# Designing a minibinder against a lipoyl-binding domain-containing protein

The target is a lipoyl-binding domain-containing protein, or possibly one domain of it.

Target sequence: MKAMIEEIYSPCKGKVEEIFVDESSYVYEWEKLMMIQKNDGTVEEIKVGISGHIRSVNIEIGQEIDVDTLLLKLEDDLLITGCE

Starting binder: SEDELAEELAEILYDMIKDFLLNDPNGDPEEFAELLKDIALEYFPDDPKKAFRVVRAAFKEVLEDDDVDEKRAHKAFVAVNVEFGKVIDAYLDN

Predicted complex (target, then binder):
Amino acid sequence: MKAMIEEIYSPCKGKVEEIFVDESSYVYEWEKLMMIQKNDGTVEEIKVGISGHIRSVNIEIGQEIDVDTLLLKLEDDLLITGCE
Amino acid sequence: SEDELAEELAEILYDMIKDFLLNDPNGDPEEFAELLKDIALEYFPDDPKKAFRVVRAAFKEVLEDDDVDEKRAHKAFVAVNVEFGKVIDAYLDN
Repeated sequence: MKAMIEEIYSPCKGKVEEIFVDESSYVYEWEKLMMIQKNDGTVEEIKVGISGHIRSVNIEIGQEIDVDTLLLKLEDDLLITGCE
Repeated sequence: SEDELAEELAEILYDMIKDFLLNDPNGDPEEFAELLKDIALEYFPDDPKKAFRVVRAAFKEVLEDDDVDEKRAHKAFVAVNVEFGKVIDAYLDN
């Protein structure tokens, strides 16, 4: 069966302001992963409702990004949240 | 029961997501994500994390189907995370 790798694309155009994770990180649902400063001066917090291991971080602080930019890959651990 | 509601919602969402990916190739994923969010929250208006988890489970099941456009599915799922993130941020920032 396929591994469940989620590819997280930027929802907005902007510049990477802060990254809270790296390839060794385990993350919980809705944890802040990074912050993008949008061109209008507001900040977008990147969060996902998936828990699991960060497989790659494909951008760096200061990088200009667009809606087609892949930010990170997250391996969904598939086991965690069905009981809530 | 909540389990019966979640199963009913999951079936509805599965059909909607699969139809979007297979039969609506020019559809706007942001518009679609907003619709999924609204429907899921009708089922669980006081538990947006649970509503999201049902949507996530439906996407996971659709992605197991080799016939769908996986990149487009991932982009639609990111749009769902954006829509639910707004709702859950308001909830978590209380």

All structures and binding outcomes here come from computer predictions, with nothing measured at the bench.

Round 1. E70D and G85A arrive together in helix 4 of the binder. Glu70 has no stable contact with the target, while Gly85 only grazes the target's Trp30. The pair is predicted to be advantageous, and this design becomes the parent. Ala85 now rests against Trp30, whereas Asp70 still has no steady partner. A methyl group meeting the indole ring is the likelier explanation, but neither change is tested alone.

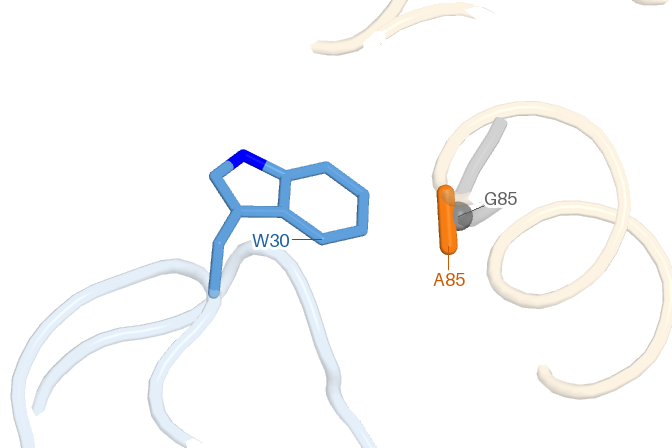
G85A beside the target's Trp30, with the old side chain in gray, the new one in orange and the target residue in blue. In every panel, a dashed line is a polar contact in that particular model; a bond that most other predictions lack is treated as absent in the text.

Round 2. K71I replaces a helix 4 lysine that lies against the target's Tyr9. The variant scores below the parent and is dropped. Isoleucine hardly reaches the tyrosine, suggesting that a short, branched side chain cannot stand in for lysine's long, flexible one.

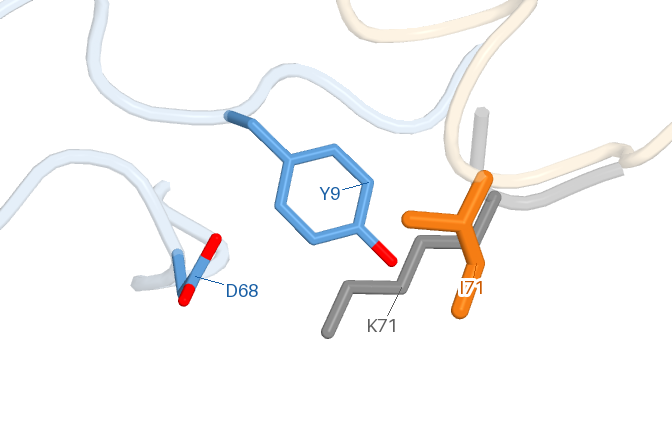
K71I with the target's Tyr9 and Asp68.

Round 3. In helix 3, K60Y changes a lysine that just brushes the target's Met4 and Leu78. The change is expected to enhance affinity and is carried forward. Tyr60 settles against the target's Met4 and Asp76 and forms a hydrogen bond with the aspartate. Tyrosine probably suits this mixed patch because it offers a ring to the methionine and a hydroxyl to the carboxylate.

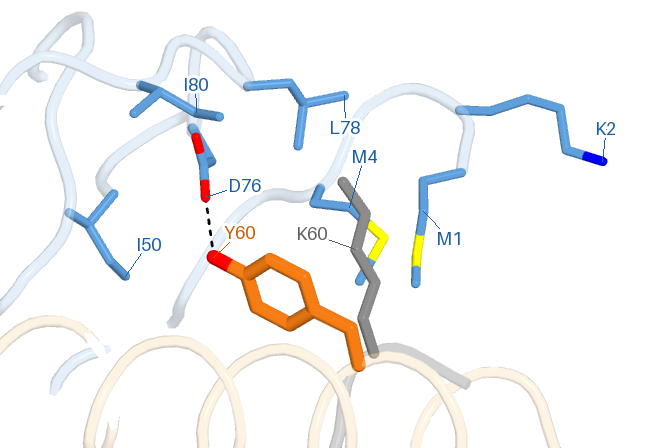
K60Y among target residues including Met4, Asp76 and Leu78.

Round 4. E2K reverses a charge in helix 1, where Glu2 makes no lasting contact with the target. It is predicted to be tolerated, scoring about level with the parent, and is not adopted. The lysine finds no partner either, which likely explains the indifference.

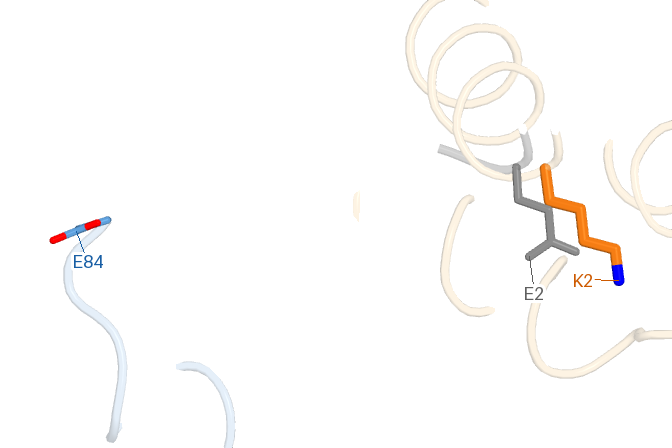
E2K and the target's Glu84.

Round 5. V78K puts a lysine in helix 4, where valine sits against the target's Ile8 and Pro11. This is computed to be strongly unfavorable, so valine stays. The binder can no longer be placed on the target with confidence, leaving no new contacts to interpret. One plausible cause is the cost of forcing a long, charged side chain into a nonpolar patch.

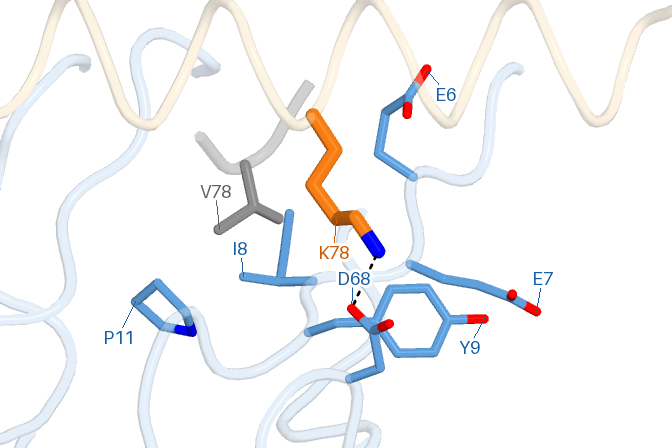
V78K with nearby target residues, including Ile8, Tyr9 and Pro11.

Round 6. I88F enlarges a helix 4 residue that touches the target's Trp30. The result is inferior by the score and is set aside. Phe88 still meets Trp30, but the binder's Ala85 loses its contact with that ring. The bulkier side chain may disturb the close fit of its smaller neighbor.

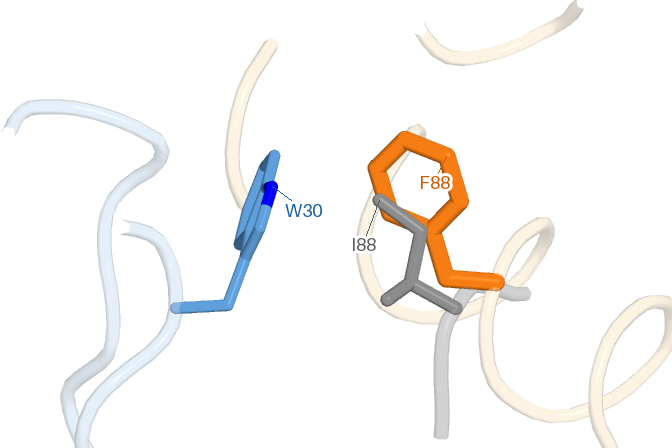
I88F next to the target's Trp30.

Round 7. F77H swaps out a helix 4 phenylalanine that leans on the target's Glu6 and Ile50. The swap is expected to reduce affinity, and the parent stands. His77 stays against Glu6 and adds a hydrogen bond to it, but loses Ile50. Among other shifts, the binder's Arg56 gains a salt bridge to the target's Asp76, and its Val78 leaves the target's Pro11. The new polar contacts apparently do not repay the loss of phenylalanine's fit.

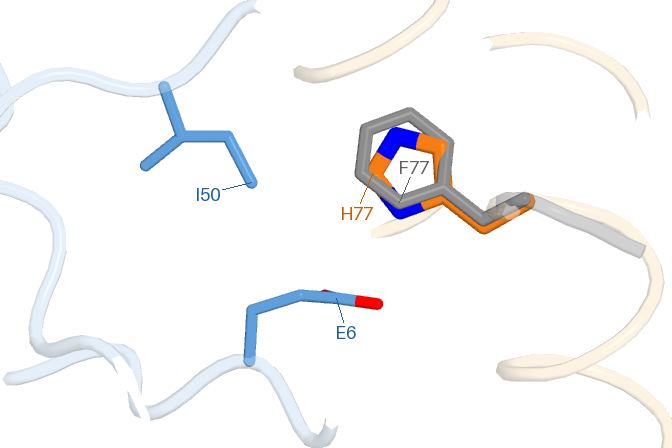
F77H with the target's Glu6 and Ile50.

Round 8. F84L removes a helix 4 aromatic ring that contacts the target's Trp30. Predicted to be damaging, it is discarded. Leu84 only skims the tryptophan, and farther away the binder's Arg56 loses its bonds to the target's Glu29 and Gly49. Leucine probably lacks the reach and broad face needed to cover the indole.

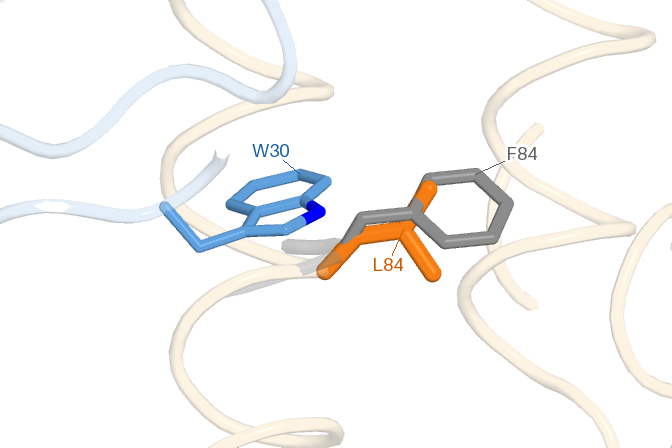
F84L alongside the target's Trp30.

Round 9. K75R alters a helix 4 lysine that lies along the target's Tyr9 and forms a salt bridge with its Asp68. The design scores far below the parent, so lysine is retained. Arg75 keeps the salt bridge but loses Tyr9, and the binder's Lys71, which also engages both residues in the parent, loses both. Charge alone seems insufficient here, perhaps because the wide guanidinium group disrupts an arrangement that fits two slender lysines.

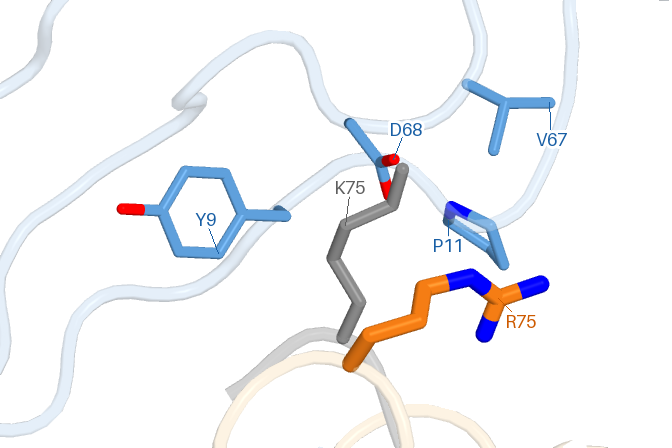
K75R with the target's Tyr9, Pro11, Val67 and Asp68.

Round 10. A79H places histidine at a helix 4 position where alanine has no consistent target contact. The change is computed to be highly favorable and joins the parent. His79 reaches the target's Pro11, and aromatic rings often pair well with proline, so this added surface likely contributes. The neighbors adjust too: the binder's Val78 trades the target's Ile8 for Tyr9, and its Phe77 lets go of the target's Ile50.

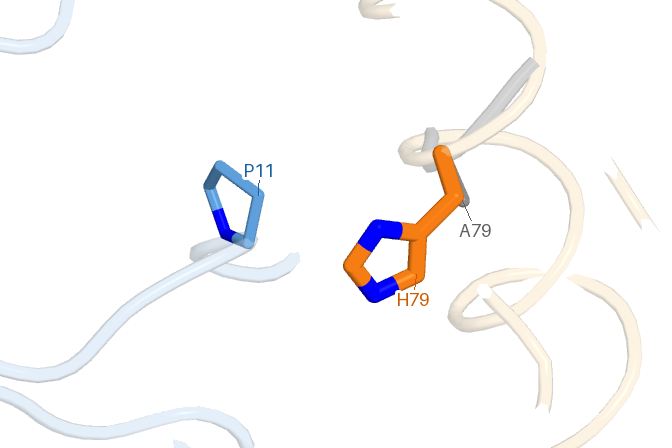
A79H and the target's Pro11.

Round 11. F52L and F77M replace two phenylalanines. Phe52, in helix 3, covers the target's Trp30 and Gly49, while Phe77 touches its Glu6. Together they are expected to reduce affinity sharply, and neither change is kept. Leu52 holds Trp30 but loses Gly49, and Met77 remains on Glu6. The binder's Arg56 also moves from the target's Glu29 and Gly49 to Glu6 and Ile50. Flat rings may help organize this region, though the blame cannot be divided between the changes.

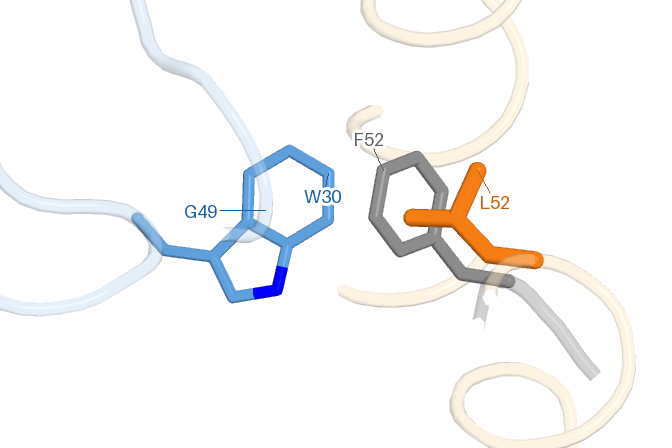
F52L with the target's Trp30 and Gly49.

Round 12. E83A trims a helix 4 glutamate with no steady partner on the target. The effect is computed to be roughly neutral, and the parent is unchanged. Ala83 also stays clear of the target, so this position probably contributes little to the interface.

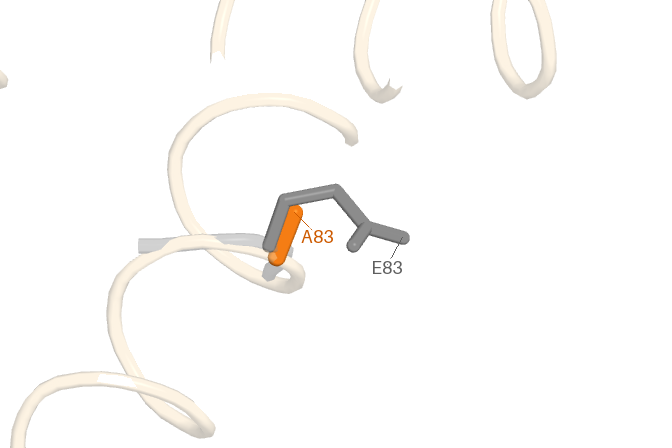
E83A, with no target residue close enough to show.

Round 13. N81M is combined with F84L in helix 4. Asn81 touches the target's Val48 and hydrogen-bonds to the backbone of its Gly49, while Phe84 meets its Trp30. The combination is far inferior by the score and goes no further. Met81 contacts the target's Val48 and Ile50 but lacks the backbone bond, and Leu84 again scarcely reaches Trp30. Losing that bond may add to the penalty seen for F84L alone, but the parent has since changed and N81M is never isolated.

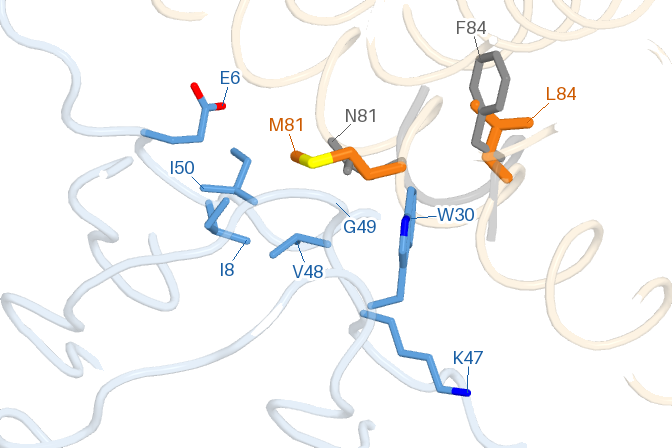
N81M and F84L among target residues including Trp30, Val48, Gly49 and Ile50.

Round 14. R56E reverses the charge of a helix 3 arginine that forms a salt bridge with the target's Glu29 and a hydrogen bond with its Gly49 backbone. The reversal is predicted to be damaging, and arginine remains. Glu56 makes neither bond and sits near the target's Asp76, where repulsion is likely. The binder's Arg53 takes over the bond to Gly49, apparently without making up the difference.

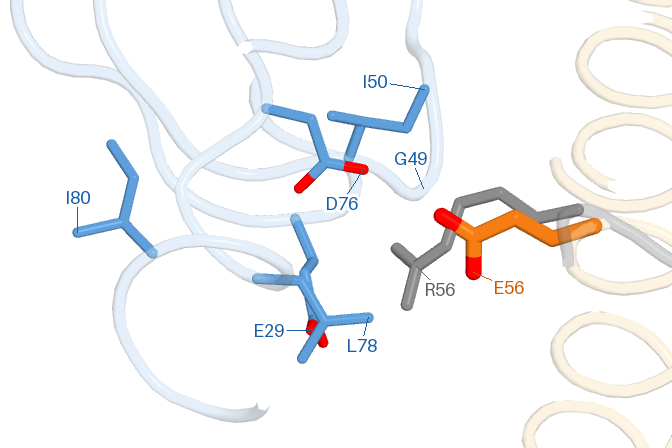
R56E with surrounding target residues, including Glu29, Gly49 and Asp76.

Round 15. F77W installs a larger ring where the binder's Phe77 rests on the target's Glu6. It scores far below the parent and is rejected. Trp77 keeps that contact and adds a hydrogen bond, while the binder's Tyr60 also reaches Glu6. These contacts do not explain the drop, although the indole may simply be too bulky.

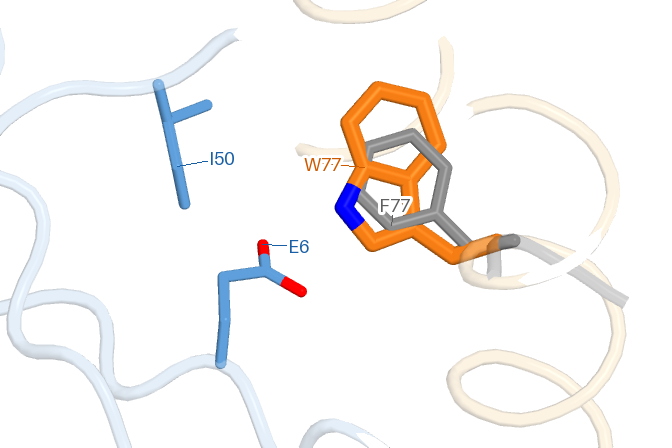
F77W beside the target's Glu6 and Ile50.

Round 16. F77N substitutes a small amide for the same phenylalanine lying against the target's Glu6. This is computed to be very unfavorable, and Phe77 is kept. Asn77 hydrogen-bonds to Glu6 but no longer packs against it, and the binder's Arg56 loses its links to the target's Glu29 and Gly49. Histidine, tryptophan and asparagine all gain a bond to Glu6 yet score lower, which suggests that phenylalanine's size and nonpolar character matter more.

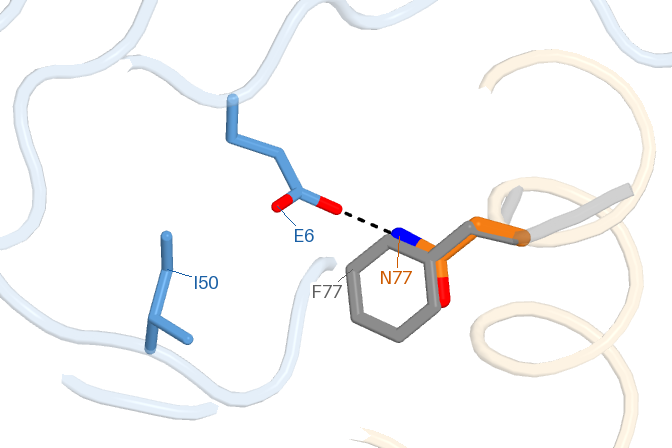
F77N near the target's Glu6 and Ile50.

The best design overall carries K60Y, E70D, A79H and G85A. It scores far above the starting binder, and its interface is predicted with confidence.

Final sequence: SEDELAEELAEILYDMIKDFLLNDPNGDPEEFAELLKDIALEYFPDDPKKAFRVVRAAFYEVLEDDDVDDKRAHKAFVHVNVEFAKVIDAYLDN

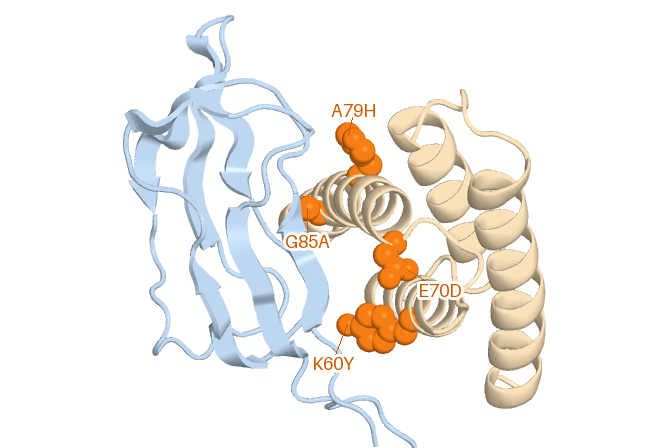
The whole final complex, with the target in pale blue, the binder in pale orange and the side chains changed by K60Y, E70D, A79H and G85A as orange spheres.

The predictions favor a binder whose helices 3 and 4 fit closely around the target's rings. The target's Trp30 is met by the binder's Phe52, Phe84, Ala85 and Ile88, with an aromatic preferred at 84, a branched aliphatic at 88 and probably a methyl group at 85. The target's Pro11 is covered by the binder's Val78, His79 and Val82, which supply compact nonpolar side chains and a ring.

Around the target's acidic residues, the predictions favor partners with a particular shape as well as suitable chemistry. The binder's Lys71 and Lys75 pair with Asp68 while lying along the target's Tyr9, its Arg56 pairs with Glu29, and its Tyr60 bonds to Asp76. The target's Glu6 takes a hydrogen bond from the binder's His74 and does best with phenylalanine at binder position 77. The bonds from the binder's Arg56 and Asn81 to the target's Gly49 backbone also look worth preserving.

On the binder, the predictions argue against lysine at 78, an acid at 56, isoleucine at 71, arginine at 75, leucine at 84, extra bulk at 88, and giving up Phe77 for a hydrogen bond.